The target is an EthD domain-containing protein from leotiomyceta, possibly a single domain of it: MTFSILLFNYRKPGVTPAEFRAKCEALIPLIKEITGQHFPLAHTRRYLLRTEGKGETERNPTTPATVPRGSQADFDYDAIAELTFADQAAFGKFIALMQEPDNAKRIAEAEDEVMDKTKSGIVVLGETIVTTKD

The starting binder is a nanobody: QVQLQESGGGLVQAGGSLRLSCAASGSTLDFYLMGWYRQAPGKLRELVAAIWRNGFAIYADSVKGRFTISRDNAKNTVYLQMNSLKAEDTAVYYCNAAAIVGNTWVVYWGQGTQVTVSS

A model of the two together, with the target as the first chain:
């Protein structure tokens, strides 16, 4: 049984969506360096489509999300990431490496440039079910 | 100042049990994750078990079924019940706790407590 988590990531005030995406993508090689063979089976980043315009929330006053149904407040995060591991033990080895003091410092410094970590969310996924066209 | 204090280590015969405790003092921080790690001489520190605030726990393969992690959120205390101890469990055991302080992820570590399992 695979073990997966979702991360809901928010950019800092004053950071553009493009700057946020560029810096978040730059974290991936660093995480690979730190974790080596214990890097997740998949690390998927999904960035909300944001355009310039009048927003409806304090967090995103000039960069609204494109929301066909629902409210802007429902989608104030900028990215959803999904990390998938072979099992809980694999996730445990990943976390151990990420929590080593020097590694944690390197990650925190890079994230501090663009992420609002006071708003970040992490949730453990249950069962993942995929249906394909075929 | 945040301080983590481990207790409950010691010498025990193989097959025996120990219960480790680690209390966080000097702070009202909300620790989203607390855990136990161990380091044997000449080896890297490895995860033993970790537990989130809601009670969801993970374990290293080598301790599954023998060790149980738990936490008391009101006391900012994490526990490790260690049963069916083996010689290879001999190590210094460290607790840690993670919080968000300002906009920074901070991990606090304890000083460690020795667990020695004799055959």
């Amino acid at each position: 049984m695979t073990f997966s988590i979702l991360l809901f990531n928010y950019r800092k005030p004053g950071v553009t969506p493009a700057e946020f995406r560029a810096k978040c993508e730059a974290l991936i090689p660093l995480i690979k360096e730190i974790t080596g063979q214990h890097f997740p089976l998949a690390h998927t980043r999904r960035y909300l489509l944001r355009t310039e315009g009048k927003g409806e929330t304090e967090r995103n006053p000039t960069t609204p999300a494109t929301v066909p149904r629902g409210s802007q407040a429902d989608f104030d995060y900028d990215a959803i990431a999904e990390l998938t591991f072979a099992d809980q033990a694999a996730f445990g080895k990943f976390i151990a490496l990420m929590q080593e003091p020097d590694n944690a410092k390197r990650i925190a410094e890079a994230e501090d440039e663009v992420m609002d970590k006071t708003k970040s969310g992490i949730v453990v996924l249950g069962e993942t079910i995929v249906t394909t066209k075929d | 100042q945040v301080q983590l204090q481990e207790s409950g280590g010691g010498l025990v015969q193989a097959g025996g049990s120990l219960r480790l405790s680690c209390a966080a003092s000097g702070s009202t921080l909300d620790f989203y994750l607390m855990g136990w790690y161990r380091q044997a001489p000449g080896k890297l520190r490895e995860l033993v078990a970790a537990i989130w605030r809601n009670g969801f726990a993970i374990y290293a393969d080598s301790v599954k079924g023998r060790f149980t992690i738990s936490r008391d959120n009101a006391k900012n205390t994490v526990y490790l019940q260690m049963n069916s101890l083996k010689a290879e469990d001999t190590a210094v055991y460290y607790c840690n706790a993670a919080a968000i302080v300002g906009n920074t992820w901070v991990v606090y570590w304890g000083q460690g407590t020795q667990v020695t399992v004799s055959s």

The site includes a helical stretch of the target from Gln88 to Gln99, the strand residues Phe3, Ile122 and Val124, and a polar patch around Asp112 and Lys117. Residues are numbered sequentially, not by an antibody scheme. All structures and binding effects here come from computation rather than measurement. Each candidate makes one or more swaps in the incumbent, the best binder design so far.

## Candidate 1

Problem: In CDR3, Asn103 hydrogen-bonds to the backbone of target Met115 and Lys117, and its own backbone also bonds to Lys117. What does p.Asn103Pro do?

Solution: The candidate is expected to be a much weaker binder, and no reliable pose emerges. Proline has neither the side-chain amide nor a backbone NH, so it probably cannot sustain these bonds.

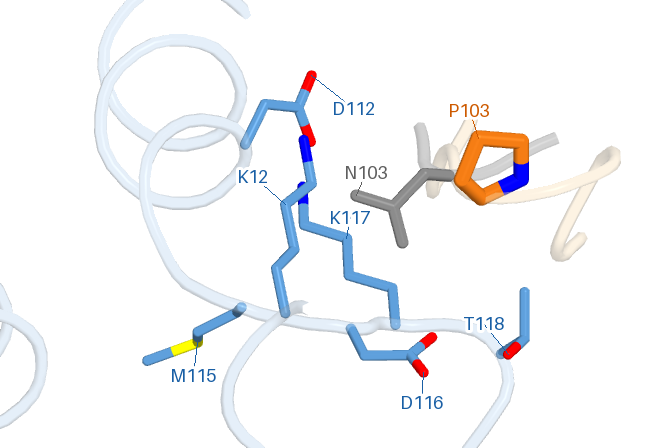
The p.Asn103Pro swap near target Met115 and Lys117, with the old side chain gray, the new one orange and target residues blue. In every panel, a dashed line is a polar contact in that particular model; the discussion ignores those that don't recur across predictions.

## Candidate 2

Problem: Can p.Asn103Asp, similar in shape, maintain the bonds to target Met115 and Lys117?

Solution: This swap is computed to be highly unfavorable, leaving the pose uncertain. Aspartate's side chain cannot donate hydrogen bonds, and nearby target Asp112 and Asp116 may repel it.

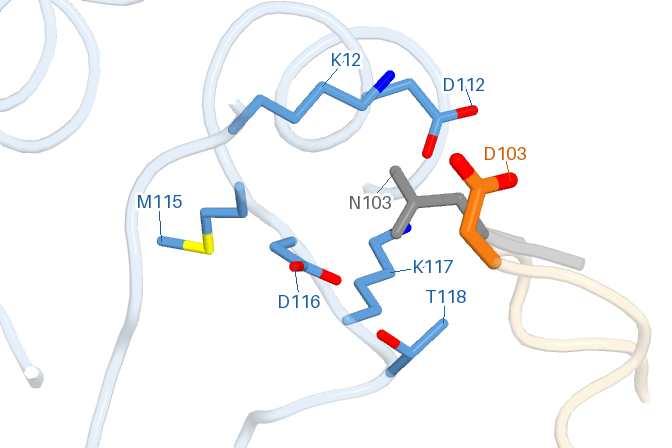
The p.Asn103Asp swap near target Asp112, Asp116 and Lys117.

## Candidate 3

Problem: Asn96 in CDR3 hydrogen-bonds to target Gln99. How does p.Asn96Tyr fare?

Solution: A far weaker binder is expected, with no dependable placement. The ring may be too bulky to replace a compact polar contact.

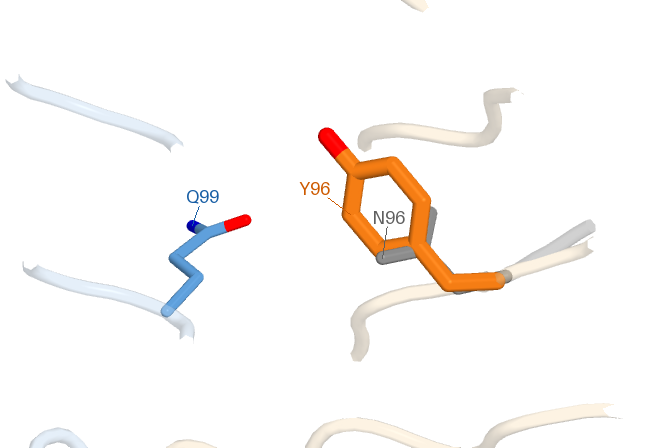
The p.Asn96Tyr swap beside target Gln99.

## Candidate 4

Problem: Trp105 in CDR3 rests against target Lys117. What follows from p.Trp105Asp?

Solution: The swap is computed to be highly favorable and joins the incumbent. Asp105 forms a salt bridge with Lys117, which plausibly outweighs repulsion from nearby target Glu111. Shedding the bulky ring may also help.

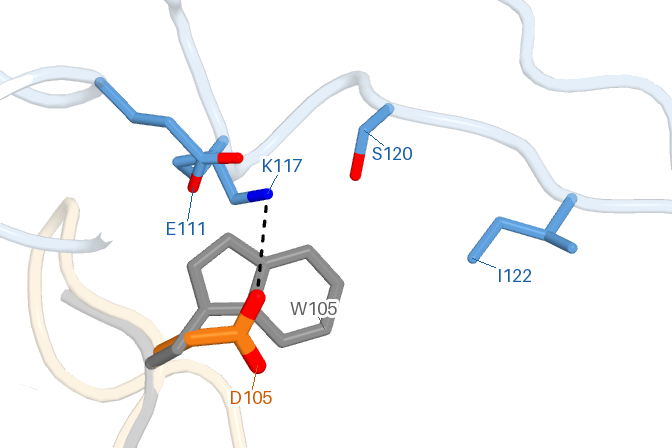
The p.Trp105Asp swap near target Glu111 and Lys117.

## Candidate 5

Problem: Ile100 in CDR3 now leans on target Lys117. Does p.Ile100Val matter?

Solution: Predicted binding is about the same, so the incumbent stays. Valine only grazes Lys117, suggesting that a small nonpolar side chain suffices.

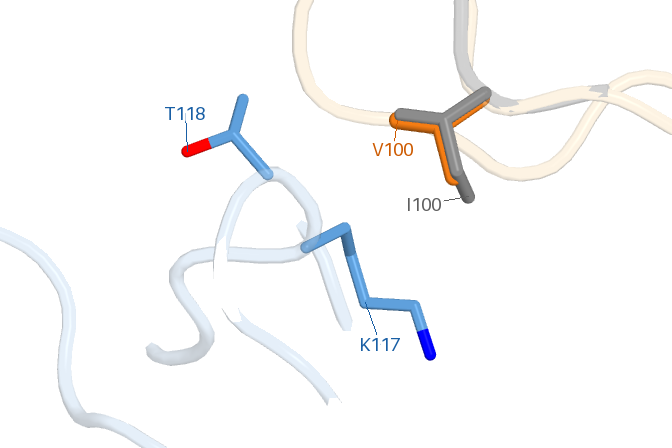
The p.Ile100Val swap near target Lys117 and Thr118.

## Candidate 6

Problem: Ile58 in CDR2 lies against target Gln88 and Phe91, while Gly102 in CDR3 brushes target Thr118. What about p.Ile58Asp/p.Gly102Arg?

Solution: The pair is computed to be very unfavorable and yields no trustworthy pose. A charge against Phe91 could be costly, as could losing glycine's flexibility; this candidate cannot separate the two.

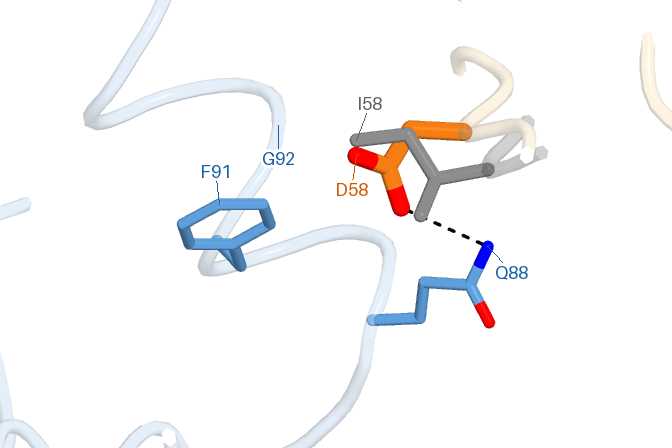
The p.Ile58Asp swap near target Gln88 and Phe91.

## Candidate 7

Problem: Leu33 in CDR1 and Val107 in CDR3 each skim target Gln99. How does p.Leu33Tyr/p.Val107Thr compare?

Solution: It is expected to be a weaker binder. Tyr33 meets target Ile95 and Gln99, hydrogen-bonding to the latter, and binder Trp52 also reaches Ile95, while Thr107 has no lasting contact. The added contacts do not explain the decline, and neither swap can be singled out.

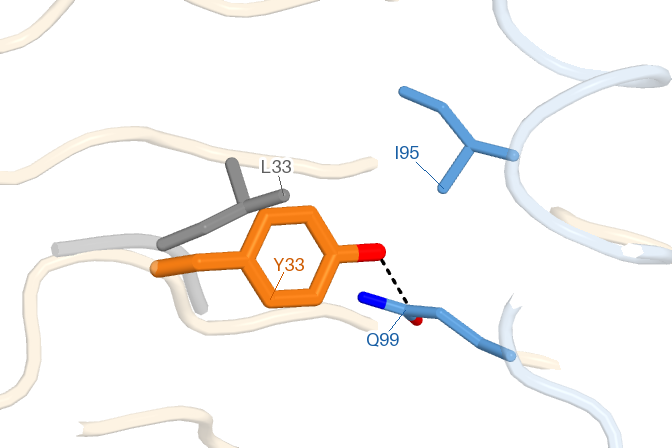
The p.Leu33Tyr swap beside target Ile95 and Gln99.

## Candidate 8

Problem: Tyr32 in CDR1 makes no consistent contact with the target. What does p.Tyr32Trp bring?

Solution: Expected to be a stronger binder, this candidate becomes the incumbent. The larger ring reaches target Ile122, probably covering nonpolar surface. The gain comes even though binder Asp105 loses its salt bridge.

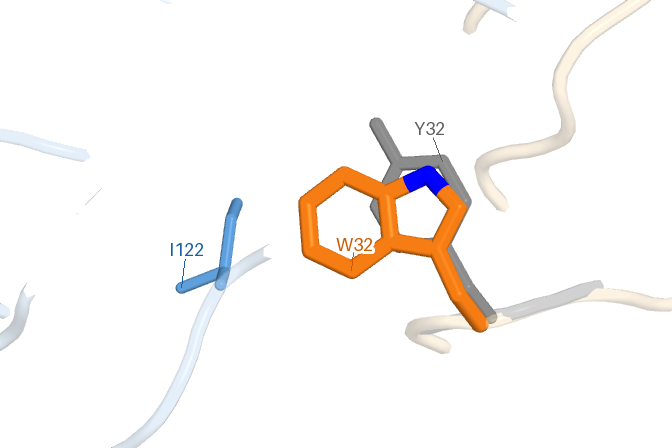
The p.Tyr32Trp swap beside target Ile122.

## Candidate 9

Problem: Trp52 in CDR2 sits against target Phe91, and Val101 in CDR3 has no regular partner. What comes of p.Trp52Phe/p.Val101Glu?

Solution: The pair is computed to be roughly neutral and is not kept. Phe52 contacts both Phe91 and target Val124, while Glu101 finds no partner. Binder Asp105 regains its bridge to target Lys117, again close to Glu111. The effects may be small or may cancel.

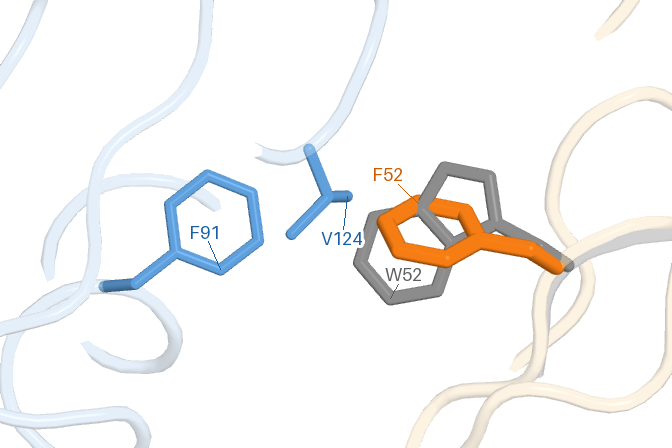
The p.Trp52Phe swap near target Phe91 and Val124.

## Candidate 10

Problem: Ala57 in CDR2 makes glancing contact with target Gln88. What is the effect of p.Ala57Thr?

Solution: Binding is expected to be essentially unchanged, and the incumbent stands. Threonine's contact is just as faint, so this side chain probably contributes little.

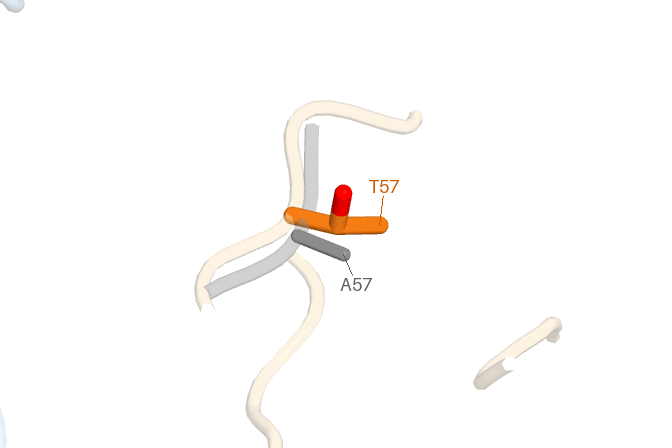
The p.Ala57Thr swap, with no target residue close enough to draw.

## Candidate 11

Problem: Binder Ile58 contacts target Gln88 and Phe91. How does p.Ile58Thr perform?

Solution: The swap is computed to be unfavorable. Threonine keeps Gln88 but loses Phe91, although binder Trp52 picks up target Ile122. Reaching the Phe91 ring seems to require isoleucine's longer nonpolar side chain.

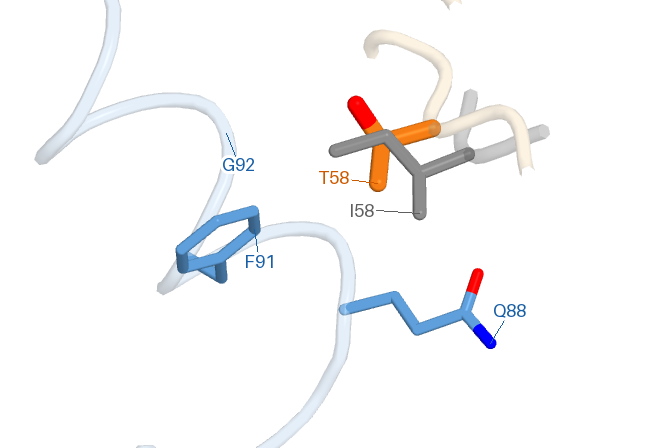
The p.Ile58Thr swap near target Gln88 and Phe91.

## Candidate 12

Problem: Binder Gly102 lightly touches target Thr118. What does p.Gly102Arg do alone?

Solution: A weaker binder is expected. Arginine finds no stable contact and may restrict the loop next to binder Asn103. It may therefore account for part of candidate 6's decline.

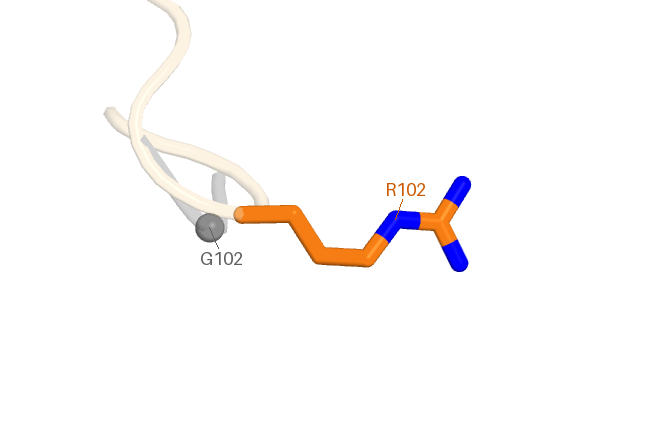
The p.Gly102Arg swap, with no target residue near enough to show.

## Candidate 13

Problem: Binder Ile100 nestles against target Lys117 and Thr118. How is p.Ile100Lys received?

Solution: It is computed to be strongly unfavorable, with no convincing pose. Since valine was tolerated, the likely trouble is a long, positively charged side chain next to Lys117.

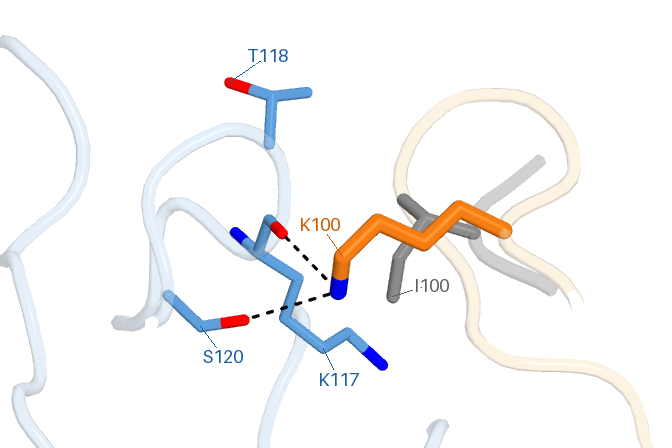
The p.Ile100Lys swap near target Lys117, Thr118 and Ser120.

## Candidate 14

Problem: Phe56 in CDR2 covers target Phe3 and Val124. What happens with p.Phe56Arg?

Solution: The candidate is expected to be a much weaker binder and cannot be placed reliably. These nonpolar strand residues probably offer nothing to compensate for burying a charge.

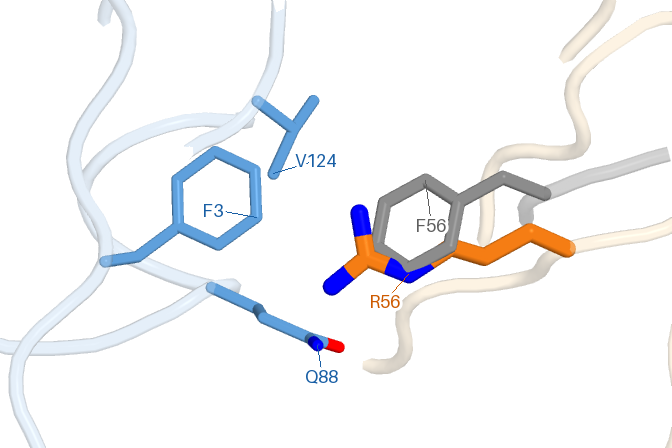
The p.Phe56Arg swap near target Phe3, Gln88 and Val124.

## Candidate 15

Problem: Binder Asn103 now hydrogen-bonds to target Asp112 and to the backbone of Met115 and Lys117, while also resting on Lys117. What does the longer amide of p.Asn103Gln do?

Solution: The computed effect is highly unfavorable. Gln103 instead contacts target Lys12 and bonds to Asp116, while binder Thr104 bonds to Asp112. Together with the proline and aspartate results, this suggests that the backbone bonds need both asparagine's amide and its length.

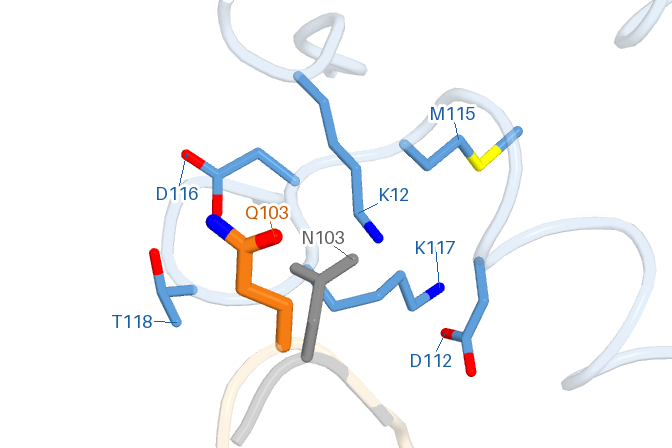
The p.Asn103Gln swap among target Lys12, Asp112, Asp116 and Lys117.

## Candidate 16

Problem: Binder Leu33 grazes target Gln99, and binder Trp52 lies against target Phe91. What results from p.Leu33Ile/p.Trp52Phe?

Solution: The pair is computed to be favorable, and both swaps enter the incumbent. Ile33 remains in slight contact with Gln99, Phe52 adds target Val124, and binder Phe56 gains target Gln88. The nonpolar fit may be better, but Phe52 also appeared in the neutral candidate 9, so neither swap earns sole credit.

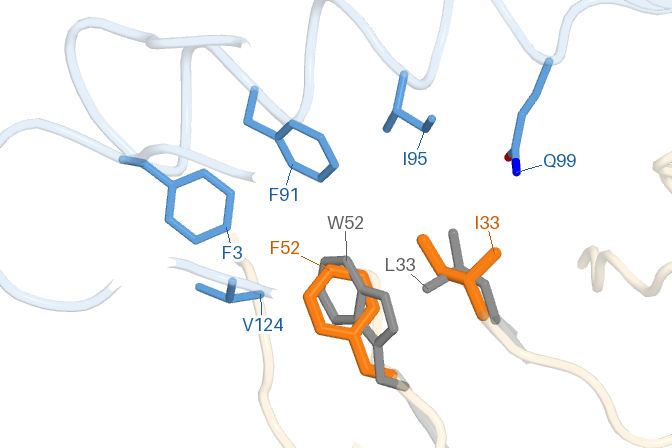
The p.Leu33Ile/p.Trp52Phe swaps near target Phe91, Gln99 and Val124.

## Candidate 17

Problem: In CDR2, Ile58 meets target Gln88 and Phe91, and Tyr59 skims target Ala89. How does p.Ile58Thr/p.Tyr59Met fare?

Solution: This is expected to be a weaker binder, so the incumbent remains. Thr58 touches Gln88 and bonds to its backbone but again loses Phe91, a likely cost given candidate 11. Met59 only brushes Ala89, and binder Trp109 loses its bond to the backbone of target Gln99.

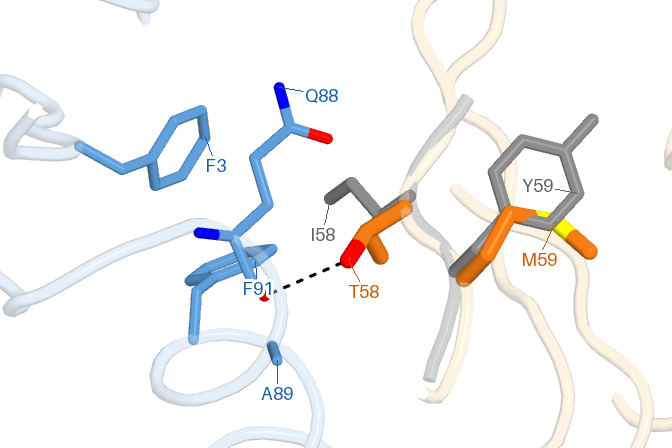
The p.Ile58Thr/p.Tyr59Met swaps near target Gln88, Ala89 and Phe91.

## The resulting design

The best design overall is candidate 16, carrying p.Tyr32Trp/p.Leu33Ile/p.Trp52Phe/p.Trp105Asp. It is expected to be a much stronger binder than the starting nanobody, and its interface is predicted with confidence.

Its sequence is: QVQLQESGGGLVQAGGSLRLSCAASGSTLDFWIMGWYRQAPGKLRELVAAIFRNGFAIYADSVKGRFTISRDNAKNTVYLQMNSLKAEDTAVYYCNAAAIVGNTDVVYWGQGTQVTVSS

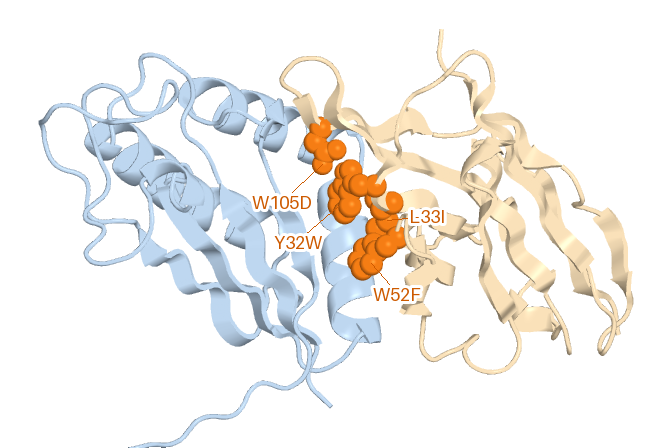
The final complex, with the target pale blue, the binder pale orange and side chains that differ from the start as orange spheres.

## What the target wants

The predictions favor nonpolar side chains over target Phe3, Phe91, Ile122 and Val124: tryptophan at binder position 32, aromatic rings at 52 and 56, and isoleucine at 58. Near target Lys117, they favor asparagine at 103, isoleucine or valine at 100, and glycine over arginine at 102. Aspartate is preferred to tryptophan at 105, though its salt bridge does not persist in every model.

Target Gln99 takes hydrogen bonds from binder Tyr37, Asn96 and Trp109, with Val107 alongside. In the framework, binder Arg45 pairs with target Glu100 and binder Leu47 rests on target Gly92, although no framework residue was varied.

The predictions argue against a positive charge at binder positions 56 or 100, a shorter polar residue at 58, a bulky ring at 96, and even close relatives of asparagine at 103.